# A nanobody interface with a Nannocystis putative polyhydroxyalkanoic acid system protein

Target, a putative polyhydroxyalkanoic acid system protein from Nannocystis: MPKINLSRNHSLEPAVIKERITTLGAKLQEKYQAKTSWADDRTLNVKGTGVEGKLVISDNKVDVNLDLGFMLTPLKGKIEETLGKELEKLTAAS

Starting binder, a nanobody (VHH) of 118 residues: QVQLVEYGGGSVQAGGYLRLSCVASGSISSIVSMGWYRQAPGKERELVASINSGGATNYADSVKGRFTISRDNAKNTVYLQMNSLKPEDTAVYYCAAAYYGGVPRFYWGQGTQVTVSS

This is the structural model for those sequences.
């Protein structure tokens, strides 16, 4: 299973970064037909046929850990690039 | 944007056959691969078969030797020939497409019911 593992630092307040990660989850739902649910205040589970994993908030960073299904495997690099840009935008201080 | 429409579902006795088709429209030049998933009641969708732009195919173990995926590029259509059908093949069958037109996406059709009675 191809894996995407990304990490970005943040200095945002807990409620702010949670809202930003909720937005990232909504983009995964729209693009890949995945569903998201919060396991607790820090872990957003991602479940779907083509993309599955979690988005994890720490005090000073966010980690994205996703497995790609078979049909999205050829797009791993493009998905990783797109997610990295989105995560950088959403973790930015301004 | 891409639309996928499935055709060919229906009811058949065990041991019978059906042929599904999926017609793609819209920005079809950006489709990287197409395939079929199925979802039985109370279960998650599972990959049945896929075919990429180079013609390479992949099949779930449960359908190997019974199902064949094929493509007609002139018609933008992907087919699933389903032979030796079993009651456990009963499901909604969904066409799916992996897409890259600058942003990666995963598209689905609305699904077509296949029912195999014993």
């Amino acid at each position: 299973m191809p894996k995407i593992n990304l990490s970005r630092n943040h200095s945002l307040e807990p409620a702010v970064i949670k809202e930003r990660i909720t937005t990232l989850g909504a983009k995964l739902q729209e693009k890949y037909q995945a569903k998201t649910s919060w396991a607790d205040d820090r872990t957003l589970n991602v479940k779907g046929t083509g993309v599955e994993g979690k988005l994890v908030i720490s005090d000073n960073k966010v980690d994205v850990n996703l497995d790609l299904g078979f049909m999205l495997t050829p797009l791993k690099g493009k998905i990783e690039e797109t997610l990295g840009k989105e995560l950088e935008k959403l973790t930015a201080a301004s | 944007q891409v639309q996928l429409v499935e055709y060919g579902g229906g009811s058949v006795q065990a041991g019978g056959y059906l042929r599904l088709s999926c017609v793609a429209s819209g920005s079809i030049s950006s489709i990287v691969s197409m395939g079929w998933y199925r979802q039985a009641p109370g279960k998650e969708r599972e990959l049945v078969a896929s075919i990429n732009s180079g013609g390479a195919t992949n099949y779930a173990d449960s359908v190997k030797g019974r199902f064949t995926i094929s493509r007609d590029n002139a018609k933008n259509t992907v087919y699933l020939q389903m032979n030796s059908l079993k009651p456990e093949d009963t499901a909604v069958y969904y066409c799916a497409a992996a897409y890259y037109g600058g942003v990666p996406r995963f598209y689905w059709g609305q699904g077509t019911q296949v029912t195999v009675s014993s």

The site on the target comprised two helical stretches, E30 to Y32 and F70 to T82, and the loop residues Q33, T49 and G50. The binder's CDR3 reached both stretches, while its CDR2 and framework gathered mainly around target F70, M71 and T49. Numbering is sequential along each chain and follows no antibody scheme.

All structures and binding effects described here were predicted, not measured. Each mutant was made from, and compared with, the working design, meaning the best sequence up to that point.

## CDR3 and CDR2 at the target helices

The edit V103Y replaced a CDR3 valine that lay against target K31. It had a roughly neutral influence on predicted binding and was not kept. The tyrosine reached target Y32 as well, but contacts elsewhere were both gained and lost, and the changes may have cancelled out.

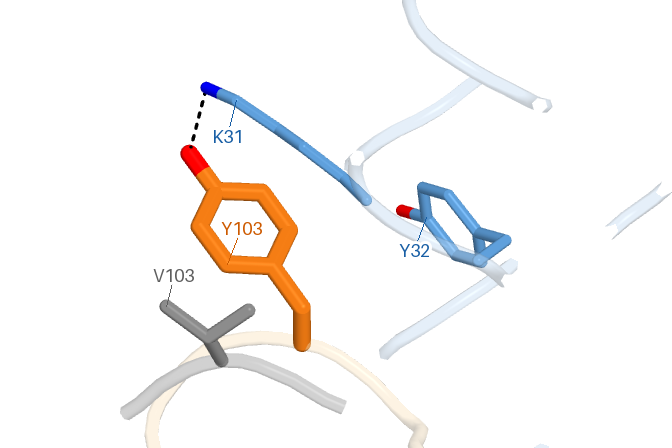
V103Y beside target K31 and Y32, with the old binder laid onto the new pose; close-ups show the old side chain in gray, the new in orange and target residues in blue. Dashes in these pictures mark polar contacts in a single prediction; the text counts only contacts that most of the models share.

N52L changed a CDR2 asparagine that had no consistent contact with the target. It produced about equivalent predicted binding and was set aside. The leucine met target F70, M71 and P74, but binder Y37, L47 and A96 each gave up contact, possibly offsetting the new hydrophobic packing.

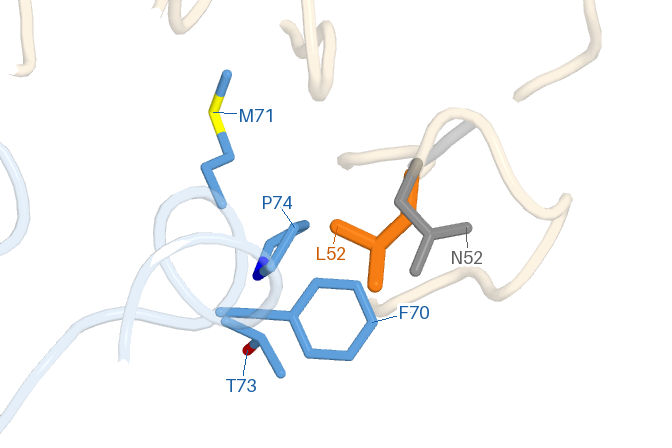
N52L with target F70, M71, T73 and P74, the old binder laid onto the new pose.

P104Y replaced a CDR3 proline nestled against target Y32, K78, I79 and T82. The predicted interface was far worse than that of the working design, which was retained. The tyrosine made a backbone hydrogen bond with target K31 and touched Y32 and L75, while binder R105 lost its salt bridge to target E30. The bulky ring may have displaced the loop.

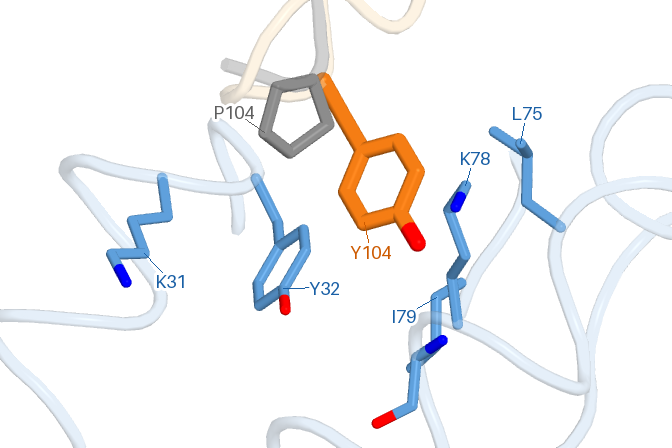
P104Y with target K31, Y32, L75, K78 and I79, the old binder laid onto the new pose.

## The surface facing target F70 and M71

Through G35D, the binder acquired an aspartate where a CDR1 glycine had only grazed target M71. Predicted affinity fell sharply, and the edit was dropped. No reliable pose emerged; there was probably little room for a side chain, especially a charged one, beside the nonpolar methionine.

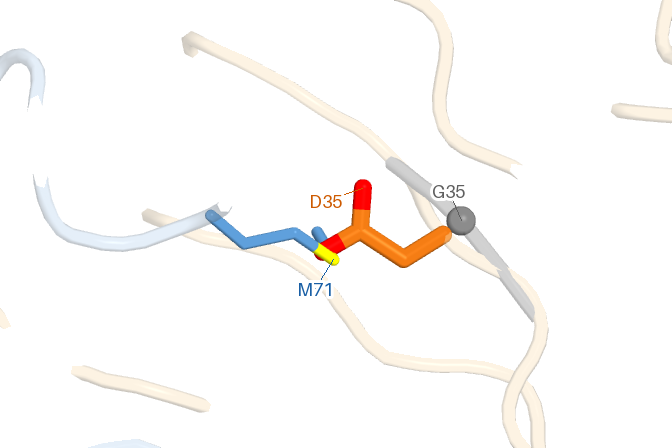
G35D near target M71, the mutant laid onto the earlier design's pose.

N58D altered a CDR2 asparagine resting on target F70. With it introduced, predicted affinity fell, so the asparagine stayed. The aspartate touched the same ring, leaving the loss unexplained by contacts, although a charge partly shielded from water could be costly.

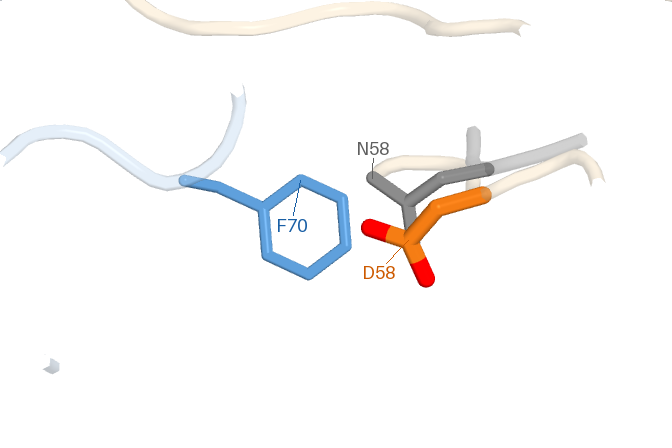
N58D beside target F70.

## CDR3 between target K31 and L75

In A98T/P104N/R105D, the original alanine had brushed target M71, L72 and L75, the proline had bridged the two helical stretches, and the arginine had paired with target E30 and touched K31. This mutant's modelled binding was far weaker than that of the working design, and it was discarded. Binder T98 hydrogen-bonded to the target M71 backbone, and D105 formed salt bridges with target K31 and K78. However, binder N104 made little contact, and F106 lost its backbone hydrogen bond with target K31. The new polar pairs apparently could not offset poorer seating of the loop, though no single edit could be blamed.

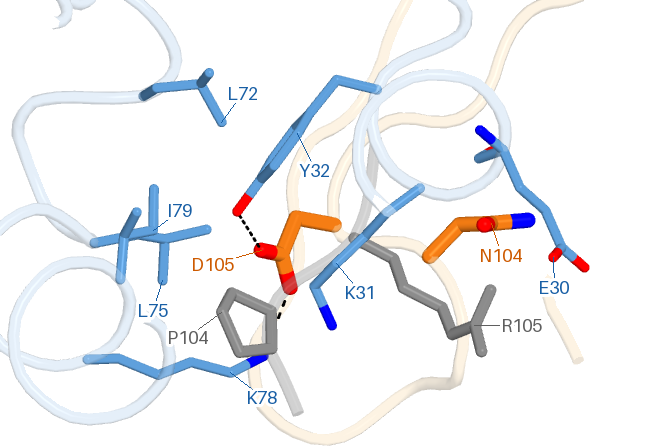
R105D and P104N with target E30, K31, Y32, L75 and K78.

N58Y/Y100R/P104E changed the asparagine on target F70, the tyrosine on target L75 and K78, and the same bridging proline. Together the edits strongly disfavored predicted binding, and none was kept. Binder Y58 still met target F70 and E104 paired with target K31, but R100 held only target L75, and the binder's R105 salt bridge disappeared. Disturbed CDR3 contacts were a plausible cause, but the edits were not separated.

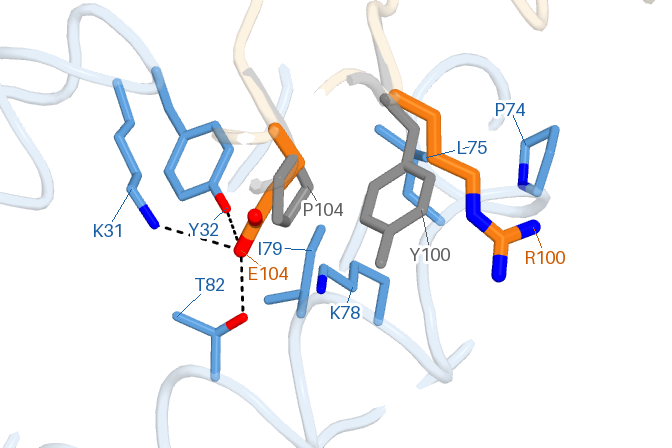
P104E and Y100R with target K31, Y32, L75, K78, I79 and T82.

V103Y/P104M/F106W replaced the valine on target K31, the bridging proline, and a phenylalanine that touched target Y32, G50, M71 and L72 and shared a backbone hydrogen bond with K31. It produced tighter predicted binding and became the working design. Binder Y103 hydrogen-bonded to target E30, while M104 took over the backbone bond with target K31 and lay against Y32, L72 and L75. Binder W106 covered target M71 and L72 and formed hydrogen bonds with Q33 and the T49 backbone. In CDR1, V32 gained target P74 and L75, and S33 bonded to the target M71 backbone, as some framework contacts lapsed. Nonpolar packing combined with hydrogen bonding probably helped, with the credit belonging to the set.

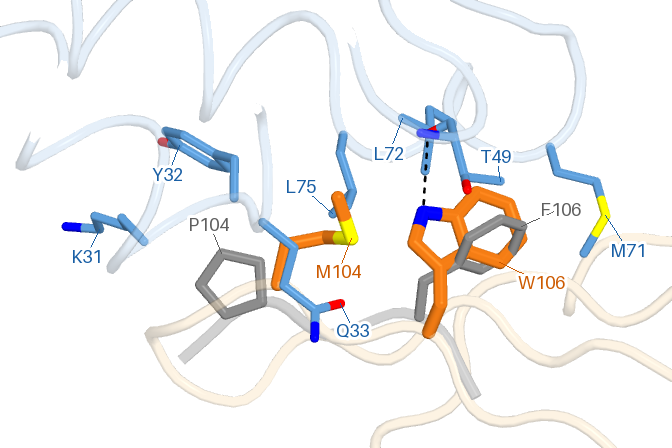
F106W and P104M with target K31, Y32, Q33, T49, M71, L72 and L75, the old binder laid onto the new pose.

## The loops along target F70 to K78

N52L was made again on this background, where the asparagine lightly touched target P74. The predicted interface was better than that of the working design, and the edit was carried forward. The leucine lay across target F70, M71, T73 and P74, this time with no losses elsewhere. The contacts it had cost earlier were already gone, which may explain why its packing now gave a net gain.

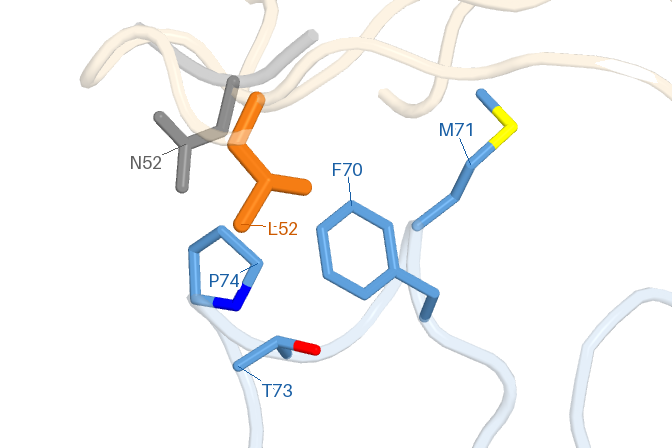
N52L with target F70, M71, T73 and P74.

The binder was next modified through Y100P, at the CDR3 tyrosine lying on target L75 and K78. Its expected affinity fell steeply, and the tyrosine stayed. Proline reached only target L75, and binder R105 lost its hold on target Q33 and the E30 backbone. Both the shorter reach and the constrained backbone of proline may have contributed.

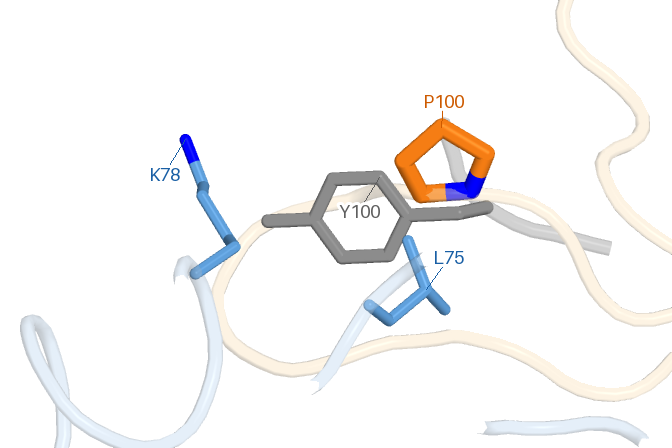
Y100P beside target L75 and K78.

S33D replaced the CDR1 serine that touched target M71 and hydrogen-bonded to its backbone. With aspartate introduced, computed affinity dropped greatly, and the edit was rejected. The complex could not be modelled with confidence. A larger, charged group presumably fitted poorly so close to the target backbone.

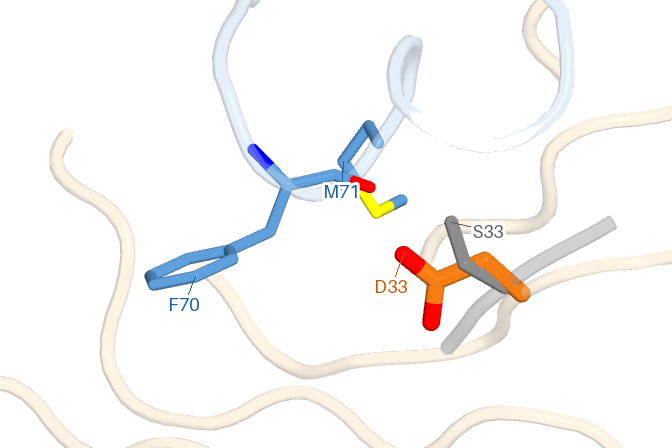
S33D near target F70 and M71.

W106M removed the tryptophan that lay on target T49, M71 and L72 and bonded to Q33 and the T49 backbone. This mutant's predicted binding was much weaker than that of the working design, so tryptophan was retained. Methionine still touched target T49 and M71 but lost L72 and the hydrogen bonds. The indole's breadth and its NH donor both seemed to matter.

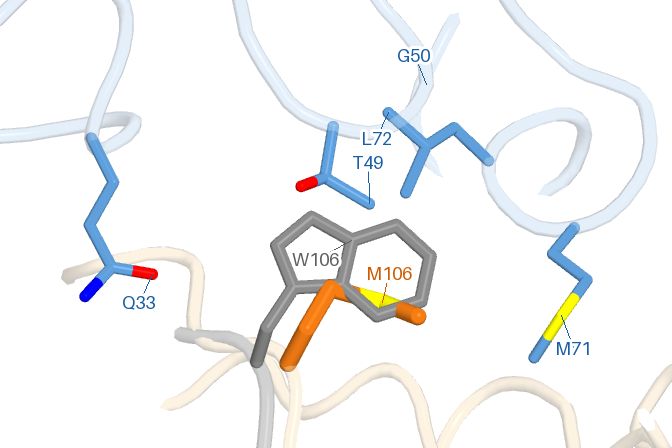
W106M with target Q33, T49, G50, M71 and L72.

## The rim around target M71

T57F enlarged a CDR2 threonine at the fringe of target F70. Its influence on modelled binding was about neutral, and it was not adopted. The phenylalanine also scarcely reached the target, suggesting that this position lay outside the useful contact surface.

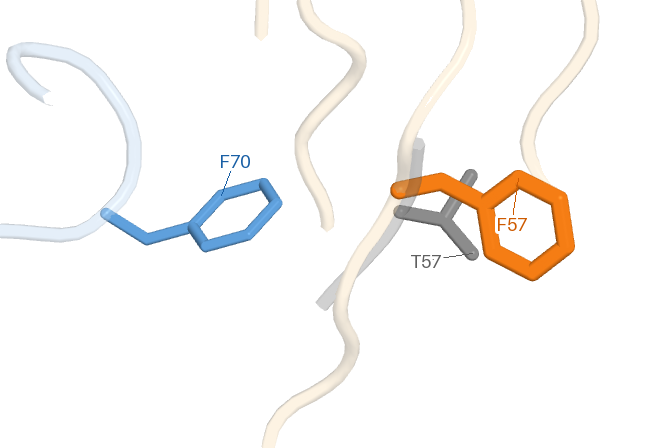
T57F near target F70.

S33N put an uncharged amide in place of the serine bonded to the target M71 backbone. It produced far looser predicted binding and was discarded. The asparagine preserved the hydrogen bond, but binder L52 lost contact with target M71 while binder Y37 gained it. Taken with S33D, this suggested a tight space in which size mattered even without charge.

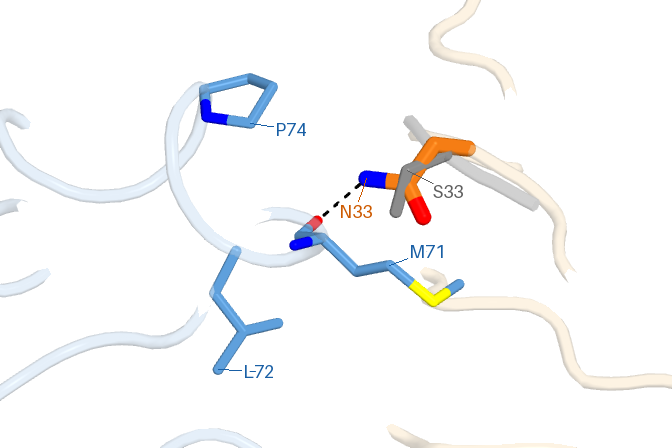
S33N with target M71, L72 and P74.

L52Y exchanged the leucine spanning target F70, M71, T73 and P74. The predicted interface was worse than that of the working design, and leucine stayed. Tyrosine added hydrogen bonds to target T73 and the F70 backbone but no longer touched M71. Close nonpolar packing on that methionine was probably worth more than the added polar contacts.

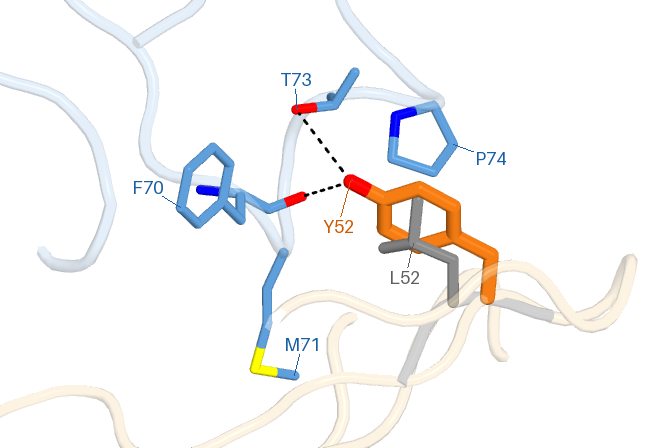
L52Y with target F70, M71, T73 and P74.

A98V modified a CDR3 alanine that only skimmed target M71 and L72. Predicted affinity rose, and the edit was kept. Valine packed against both residues, its extra methyl groups likely filling a small hydrophobic gap without disturbing other contacts.

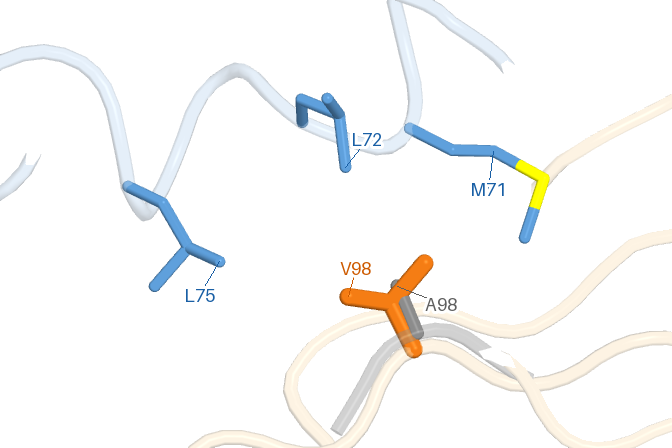
A98V with target M71, L72 and L75.

## The whole interface

The best design overall carried N52L/A98V/V103Y/P104M/F106W. Its predicted binding was far better than that of the starting nanobody, and its interface was modelled with confidence.

Final sequence: QVQLVEYGGGSVQAGGYLRLSCVASGSISSIVSMGWYRQAPGKERELVASILSGGATNYADSVKGRFTISRDNAKNTVYLQMNSLKPEDTAVYYCAAVYYGGYMRWYWGQGTQVTVSS

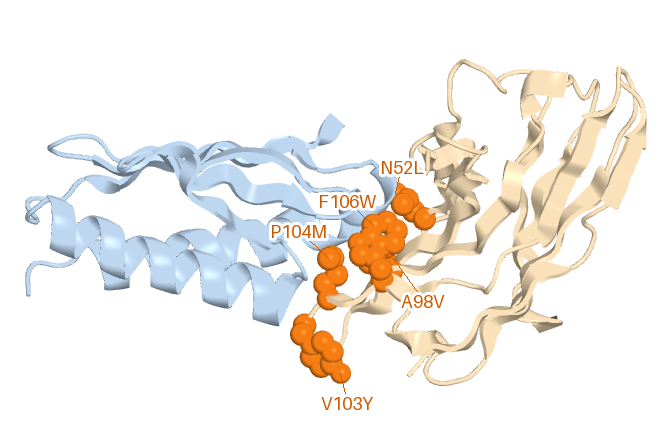
The whole final complex, with the target in pale blue, the binder in pale orange and side chains that differ from the start as orange spheres.

The predictions favored a binder that enclosed target M71 and its neighbors F70, L72, P74 and L75 in closely fitting nonpolar side chains. On the binder, this meant leucine at 52, valine at 98 and tryptophan at 106, which also hydrogen-bonded to the target T49 backbone. A small hydrogen-bonding serine suited position 33, and tyrosine at 100 spanned target L75 and K78. Binder Y103, M104 and R105 held the target stretch from E30 to Q33, although the tyrosine and the flexible methionine were favored only in combination with W106.

The predictions argued against aspartate at binder positions 33, 35 and 58, asparagine at 33, tyrosine at 52 or 104, proline at 100 and methionine at 106. They generally favored preserving the packing around target M71 and the seating of CDR3 over adding polar contacts at their expense.